# A minibinder for protein-L-isoaspartate O-methyltransferase

The target was protein-L-isoaspartate O-methyltransferase from Myxococcales.

Target sequence: MIDAATDPDRAARVALVRDVERQLGPFDARQMQAMIDVDRRLFVRPRDRSRAYEDTPLPLDDTGDATISAPHAYLLTFRLLELGEGDRLVELGSGSGYGAALASAIVGPRGAVRTIEIDPELAAWSARTLAGRSNVTTFEADAVASTDLWDGFEKVACTFAVDRVPEAWLRALPDGGTLVAPVGPGDEQRLVRVVRDGDALAWSDHGGVRYVKNRAVT

Starting binder sequence: MSLEFEVDGDRYAVLDAILDVSMRFRRRFRDRLLVSEISFVLQDTPDGRIRVTVDVDFELRRGGGSSSLSASDSEELEREFLDEVRERLLSR

Folding the sequences together gives this model.
């Protein structure tokens, strides 16, 4: 492995991850390592690259309707999913592909990631950033209408806020499946975890968050 | 703290009601609540009702920078929350 001269920003990513763990940990070592190894600078707008290692969301367009989530938001989601080697994950909302790239590294070659993006420009962007990852498949589609893409996948991560979890998502979650999503209006959003156990739904609330809402239908 | 009871209705309507109570309660006590972990299980019963199990675990903000907050203070808010859930789901 070549040292800091070939990845000069690795130390900054290590520092970011250690700071997030100090504030919000513990996190799984494989999940933290993915955030060190996947260079967030490759997933932000060129104008924002100097801020890529701040623990903050950054805009992905000039309107602010799309963002890359804060680093801690990804780690909280992966912890709640217990995302690990061999898992199969559906990501709702690809953005620039950062979340899927992290998940790809976490689940490894025996796992799989499907990432779904409704916005054509973001879908094209994420397809480019994810092209080298053989365990990732990208889809341009409406996540609410695409639960057929969950077949064979037990873990679901939503990266945009919804007012409530769509009933279709709850019905599509397989037995033993886990969904993590930010739920609620405006500044009252909560990060929730839903587990299906047969006909039972187990719902737990994991704190306040602030994600962007999904894009409106055009 | 935990509460279990059965109600009539649609499982998703019950879900929505619990979430509404949760949001309103957190807004009302935002200055006192440091942690408000709320979880619940909704399960269809053979006789067509919904079994509701609600578990809460609240942690309060320190009011004087001390560890003098007692378990009974958080338990009082937990009880109040569970009472509101029960009242909301059992009333029309």
């Amino acid at each position: 492995m070549i040292d800091a001269a070939t990845d000069p920003d690795r130390a900054a990513r290590v520092a970011l991850v250690r700071d997030v763990e100090r504030q919000l940990g513990p996190f799984d070592a494989r999940q933290m390592q993915a955030m060190i190894d996947v260079d967030r600078r490759l997933f932000v707008r060129p104008r924002d690259r100097s801020r890529a290692y701040e623990d903050t969301p950054l805009p992905l367009d000039d309107t602010g309707d799309a963002t890359i989530s804060a680093p801690h938001a990804y780690l909280l989601t992966f912890r709640l999913l217990e995302l690990g080697e061999g898992d199969r994950l559906v990501e709702l909302g690809s953005g620039s592909g950062y979340g899927a790239a992290l998940a790809s590294a976490i689940v490894g070659p025996r796992g799989a990631v499907r990432t779904i993006e409704i916005d054509p420009e973001l879908a094209a962007w994420s397809a480019r950033t994810l092209a080298g990852r053989s365990n990732v498949t990208t889809f341009e589609a409406d996540a609410v209408a695409s639960t057929d893409l969950w077949d064979g996948f037990e873990k679901v991560a939503c990266t945009f806020a919804v007012d409530r979890v769509p009933e279709a998502w709850l019905r599509a979650l397989p037995d033993g499946g886990t969904l993590v999503a930010p739920v609620g209006p405006g500044d009252e959003q909560r990060l929730v975890r839903v587990v299906r156990d047969g006909d039972a739904l187990a719902w737990s609330d994991h704190g306040g968050v602030r994600y962007v809402k999904n894009r409106a239908v055009t | 703290m935990s509460l279990e009871f059965e109600v009539d209705g649609d499982r998703y309507a019950v879900l929505d009601a619990i979430l509404d109570v949760s949001m309103r309660f957190r807004r009302r006590f935002r200055d006192r609540l440091l942690v408000s972990e709320i979880s619940f299980v909704l399960q269809d019963t053979p006789d067509g009702r919904i079994r509701v199990t609600v578990d809460v675990d609240f942690e309060l903000r320190r009011g004087g920078g001390s560890s003098s907050l007692s378990a009974s203070d958080s338990e009082e808010l937990e009880r109040e929350f569970l009472d509101e859930v029960r009242e909301r789901l059992l009333s029309r």

All interfaces were computer models, and their effects on binding were predicted rather than measured.

## The binder's helix and pairing strand

The first round put lysine in place of the binder's Tyr12, asparagine in place of Ile38 and tyrosine in place of Phe40, and it ranked far worse. Tyr12, on the helix, had rested against the target's Glu167, Leu170 and Arg171. On the strand, Ile38 and Phe40 had made backbone hydrogen bonds to the target's Asp205 and Trp203, with Phe40 also packing against that tryptophan. The variant could not be placed reliably, perhaps because these surfaces needed nonpolar partners.

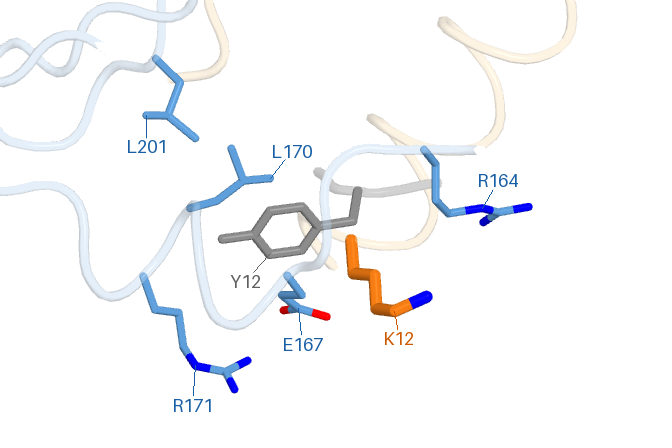
Lysine in place of Tyr12 near target Glu167, Leu170 and Arg171, with the old side chain gray, the new orange and target residues blue. Throughout, dashed lines are the polar contacts of just the one model drawn; a bond that most other predictions lack is treated as absent in the text.

Glutamate in place of Tyr12, tryptophan in place of Asp16 and tyrosine in place of Asp44 were predicted to weaken binding. The binder shifted: Glu12 left the tyrosine's site and took over Asp16's salt bridge to target Arg164, while Trp16 met target Gly184 and Pro185. Tyr44 found no lasting partner, and Leu19 lost target Trp203.

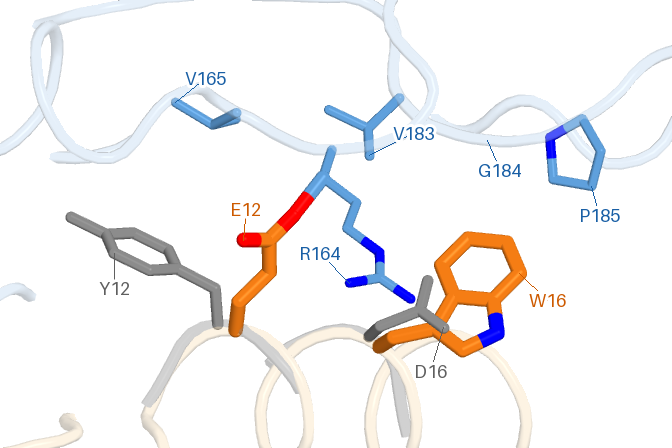
Glutamate in place of Tyr12 and tryptophan in place of Asp16, overlaid on the new pose near target Arg164 and Pro185.

With leucine in place of both Tyr12 and Ile38, and histidine in place of Phe40, the design was a far poorer predicted binder. Again no dependable pose emerged. The leucines preserved hydrophobicity, so ring size at 12 or a nonpolar ring at 40 may have mattered.

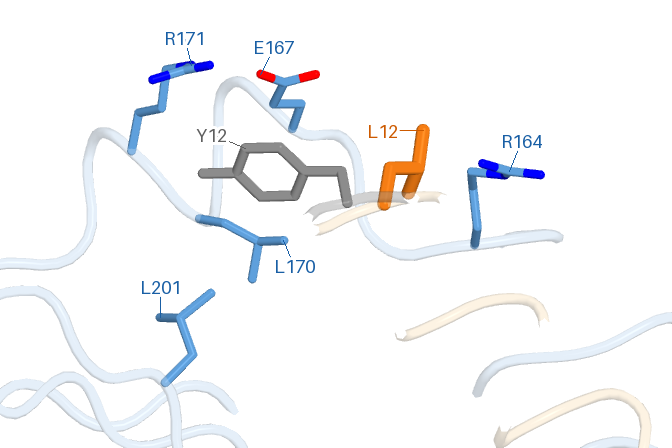
Leucine in place of Tyr12, overlaid on the earlier pose near target Glu167, Leu170 and Arg171.

Glycine in place of Asp16 and phenylalanine in place of Leu42 ranked far worse. Glycine gave up the bridge to target Arg164 and could have loosened the helix. Phe42 only grazed target Asp199, losing the backbone bond to target Leu201, which suggested disrupted strand pairing.

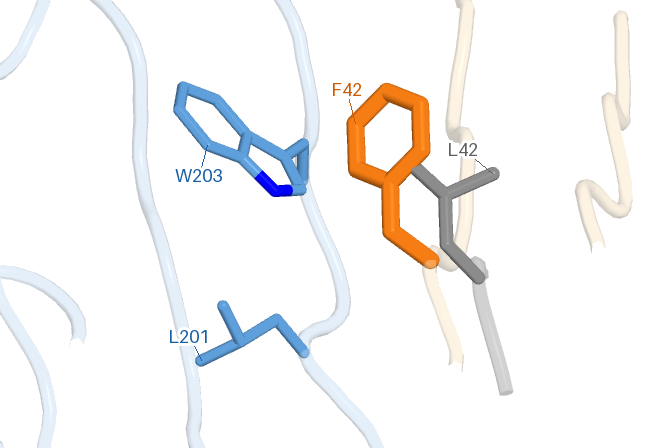
Phenylalanine in place of Leu42, near target Leu201 and Trp203.

Tyrosine in place of Arg11 and glutamine in place of Asp16 were predicted to diminish binding. Arg11 had hydrogen-bonded to the backbone of target Asp199, whereas the tyrosine merely brushed target Leu170, Leu201 and Trp203. Neutral Gln16 lost the Arg164 bridge, and Leu19 came off Trp203. The starting sequence remained the working design.

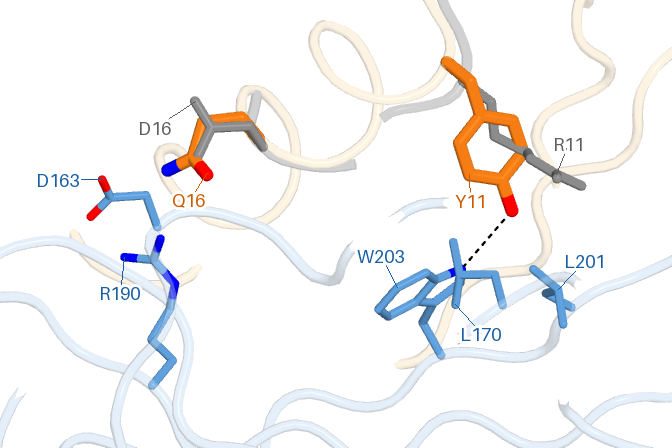
Tyrosine in place of Arg11 and glutamine in place of Asp16, overlaid on the new pose near target Asp163 and Leu201.

## Around target Trp203 and Leu201

Leucine in place of both Ser22 and Met23, with phenylalanine in place of Arg27, ranked better and became the working design. Ser22 had lacked a stable partner, but leucine reached target Trp203, and the binder's Asp20 gained a bridge to target Arg164. These gains apparently outweighed losing Met23's packing against target Pro185 and Glu188, and Arg27's bridge to Glu188.

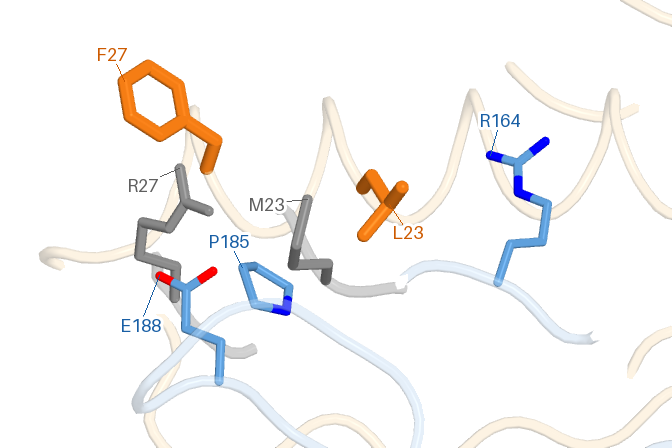
Leucine in place of Met23 and phenylalanine in place of Arg27, near target Arg164, Pro185 and Glu188.

Valine in place of Ile38 and proline in place of Asp44 were predicted to boost binding, and both were kept. Valine held the backbone bond to target Asp205 but no longer touched Trp203. Proline lay against target Asp199, where Asp44 had made a backbone bond. Removing an acid beside an acid may have helped, though the contacts gave no clear explanation.

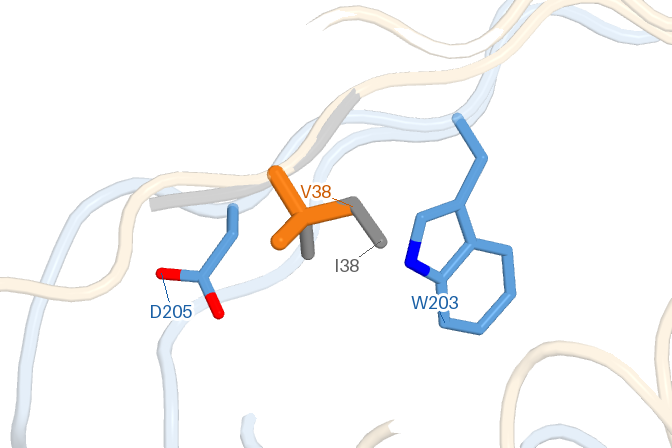
Valine in place of Ile38, near target Trp203 and Asp205.

The next round put isoleucine in place of Arg11, arginine in place of Phe27 and alanine in place of Ser39, giving a better predicted binder and a new working design. Ile11 gave up the contacts with target Asp199 but still packed against Leu201, without a positive charge beside target Arg196. That relief was a plausible contributor. Ala39 met target Ser204 as serine had, and the restored Arg27 made no lasting contact.

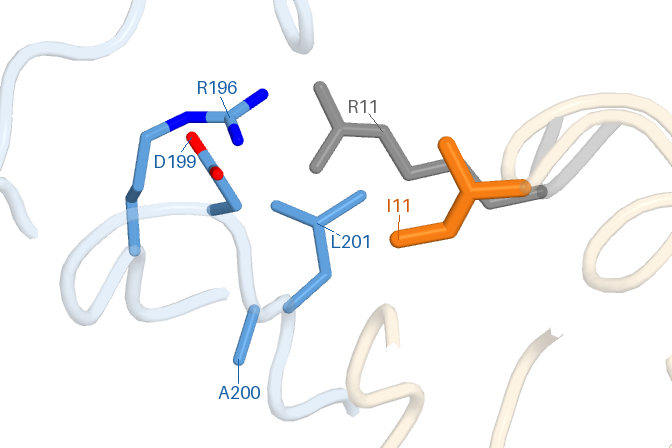
Isoleucine in place of Arg11, near target Arg196, Asp199 and Leu201.

## The charged margins and the helix face

Glutamate in place of Asp10, alanine in place of Arg30 and lysine in place of Gln43 left the ranking about level and were not kept. Glu10 reached a salt bridge with target Arg171 but stayed near the like-charged Glu167. Lys43 still lay against target Ala200, Ala30 shed a faint contact with target Glu188, and Leu22 lost Trp203. Gains and losses may have cancelled.

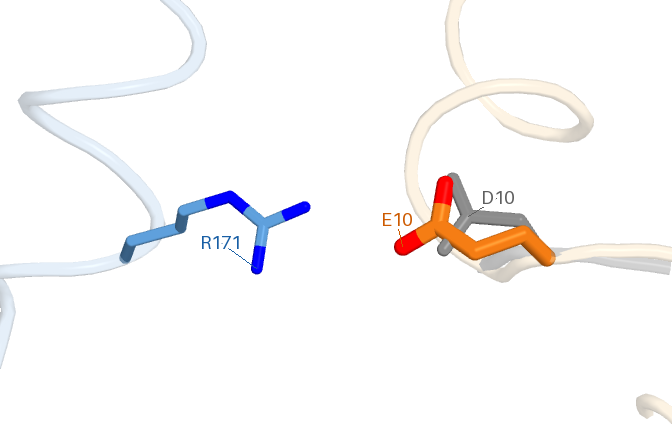
Glutamate in place of Asp10, near target Arg171.

Valine in place of Arg26, lysine in place of Leu34 and alanine in place of Ser36 were predicted to weaken binding. Valine still touched target Arg190 but could not replace Arg26's bridge to target Asp205. Ala36 lost serine's backbone bond to Arg190, and Asp20 lost its bridge to Arg164. Position 34 stayed out of contact.

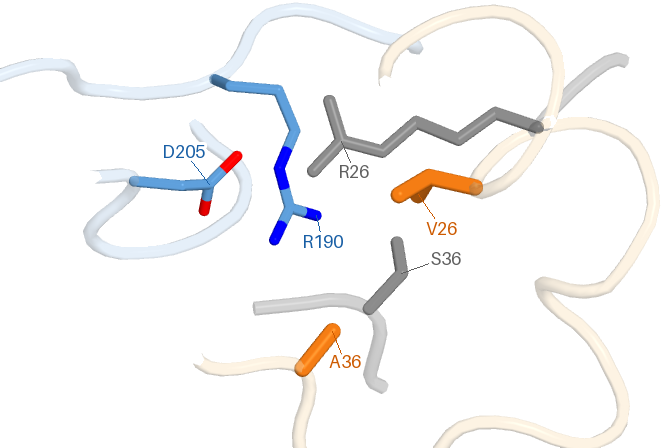
Valine in place of Arg26 and alanine in place of Ser36, near target Arg190 and Asp205.

Threonine in place of Ser2, methionine in place of Leu19 and asparagine in place of Phe29 ranked about the same and were set aside. Methionine, similarly hydrophobic, covered target Arg164 and Trp203 as leucine had. The other edits lay off the interface.

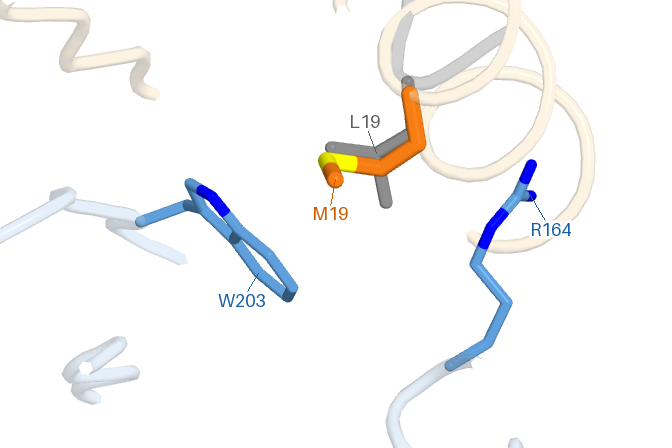
Methionine in place of Leu19, near target Arg164 and Trp203.

Lysine in place of Tyr12, isoleucine in place of Leu19 and arginine in place of Phe40 made a far poorer predicted binder, with no credible pose. In the working design, Tyr12 had also packed against target Leu201 and hydrogen-bonded to target Arg196. Flexible, charged chains were probably poor substitutes for the rings at 12 and 40, although these edits were never separated.

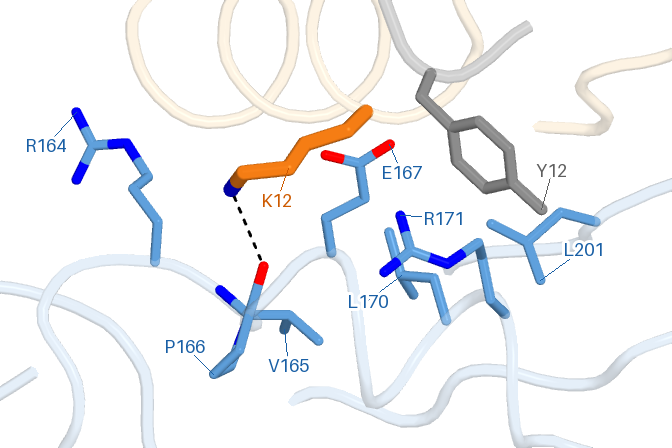
Lysine in place of Tyr12, near target Glu167, Leu170, Arg171 and Leu201.

Tyrosine in place of Asp16, with isoleucine in place of both Val38 and Leu42, left predicted binding essentially unchanged, so the working design stood. Both isoleucines preserved the strand's backbone bonds. The salt bridges to target Arg164 disappeared, but Tyr16 packed against Arg164 and Glu167 and hydrogen-bonded to the backbone of target Val165 and Glu167. These contacts seemed to compensate, so an acid at 16 was not essential.

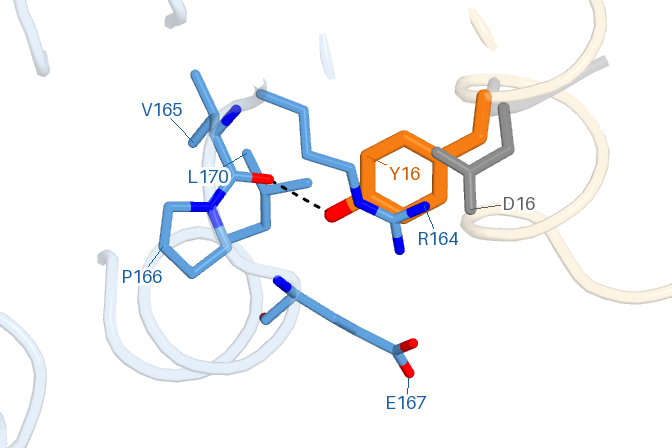
Tyrosine in place of Asp16, near target Arg164, Val165 and Glu167.

## Target Arg190 and the strand edge

Valine in place of Arg26 and alanine in place of Ser36, this time alone, ranked worse. The bridge to target Asp205 and the backbone bond to target Arg190 were again lost, showing that the earlier decline had not required Lys34.

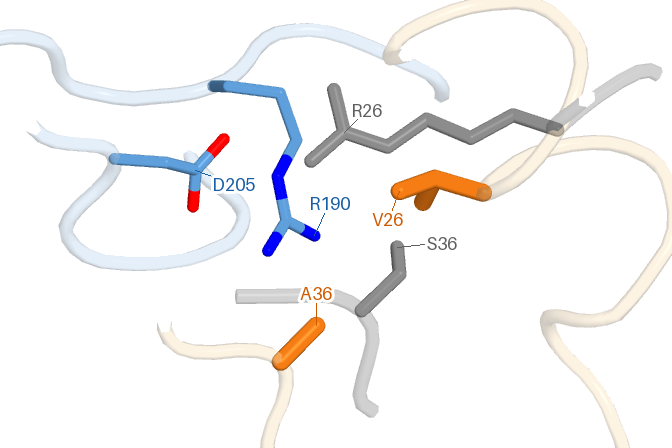
Valine in place of Arg26 and alanine in place of Ser36, near target Arg190 and Asp205.

Valine in place of Phe25 and alanine in place of Ser36 ranked about level and were not adopted. Position 25 had no steady partner, and Ala36 again only skimmed target Arg190 and Asp205. Since that loss was tolerated here, removing Arg26 probably explained the declines seen with Val26.

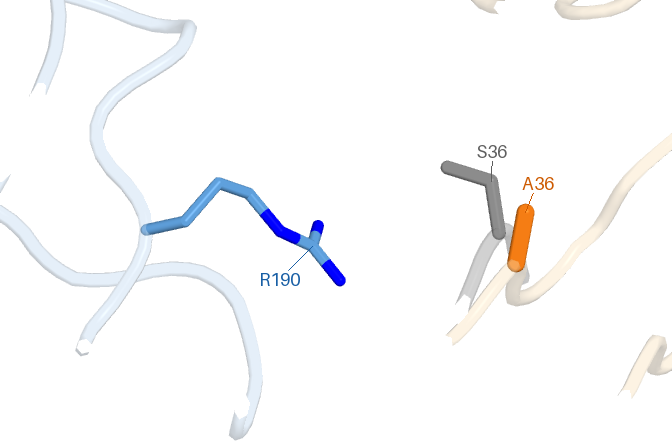
Alanine in place of Ser36, near target Arg190.

Proline in place of both Asp16 and Phe40, with phenylalanine in place of Ala39, was predicted to diminish binding greatly. Pro16 touched target Arg164 without a salt bridge, and Phe39 still met Ser204. Pro40 retained packing and a backbone bond with target Trp203, but Val38 lost its bond to Asp205. Proline lacks an amide hydrogen and could have distorted both helix and strand.

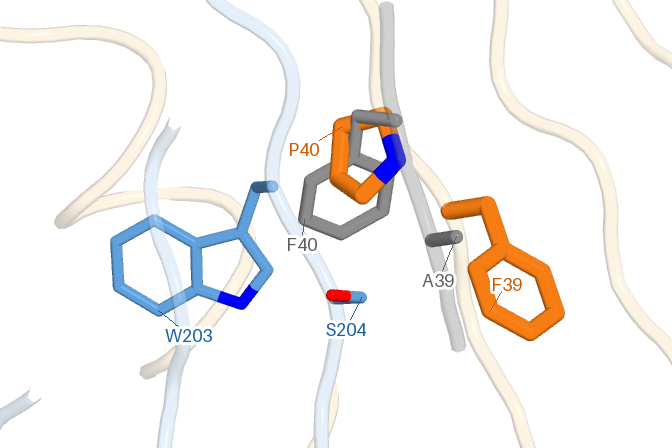
Proline in place of Phe40 and phenylalanine in place of Ala39, near target Trp203 and Ser204.

Phenylalanine in place of Asp20, threonine in place of Ser36 and asparagine in place of Leu42 ranked far worse. Phe20 and Thr36 lost their links to target Arg164 and Arg190, and Leu22 left Trp203. Asn42 kept the backbone bond to target Leu201. Because those arginine links had been dispensable in other rounds, polarity at 42 was a reasonable suspect.

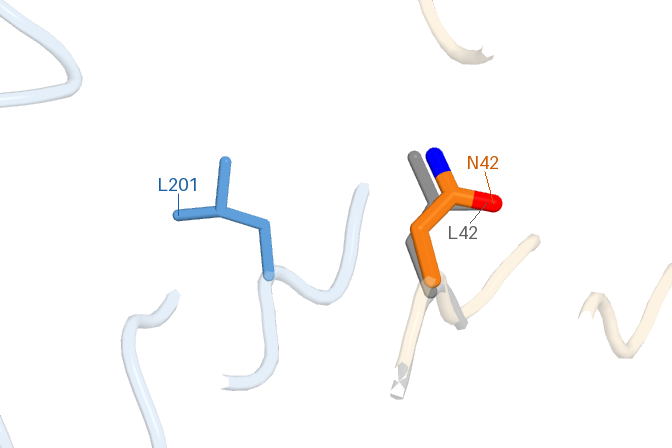
Asparagine in place of Leu42, near target Leu201.

Threonine in place of both Ser2 and Val35, with methionine in place of Leu19, made no appreciable difference to predicted binding and was not retained. Neither threonine engaged the target. Met19 lost target Arg164 but kept Trp203, apparently the more important partner.

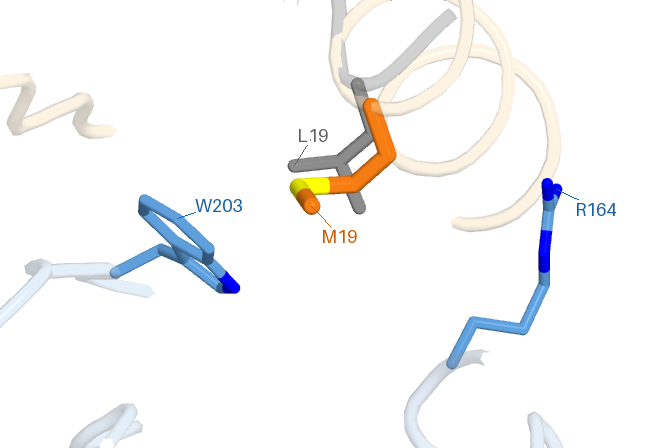
Methionine in place of Leu19, near target Arg164 and Trp203.

## The whole interface

The best design came from the eighth round and ranked far better than the start, with a confidently modelled interface. It carried Ile11, Leu22, Leu23, Val38, Ala39 and Pro44.

Final binder sequence: MSLEFEVDGDIYAVLDAILDVLLRFRRRFRDRLLVSEVAFVLQPTPDGRIRVTVDVDFELRRGGGSSSLSASDSEELEREFLDEVRERLLSR

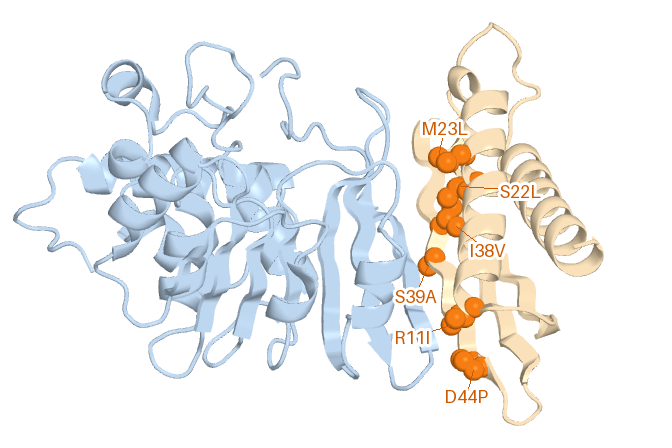
The final complex, with the target pale blue, the binder pale orange and side chains that differ from the start as orange spheres.

The predictions favored a binder strand paired through positions 38, 40 and 42 with target Asp205, Trp203 and Leu201, using aliphatic side chains at 38 and 42 and phenylalanine at 40. Beside it, they favored a helix covering Trp203 with Leu15, leucine or methionine at 19, and Leu22. Tyr12 suited the patch around target Leu170, Ile11 suited Leu201, and Arg26 supplied a bridge to Asp205. Target Arg164 accepted acids at 16 and 20, or tyrosine at 16.

The predictions disfavored combinations that removed the rings at 12 or 40, replaced Arg26 with valine, put phenylalanine or asparagine at 42, or introduced glycine or proline at 16 or proline at 40. Because edits came in groups, these preferences remained inferences.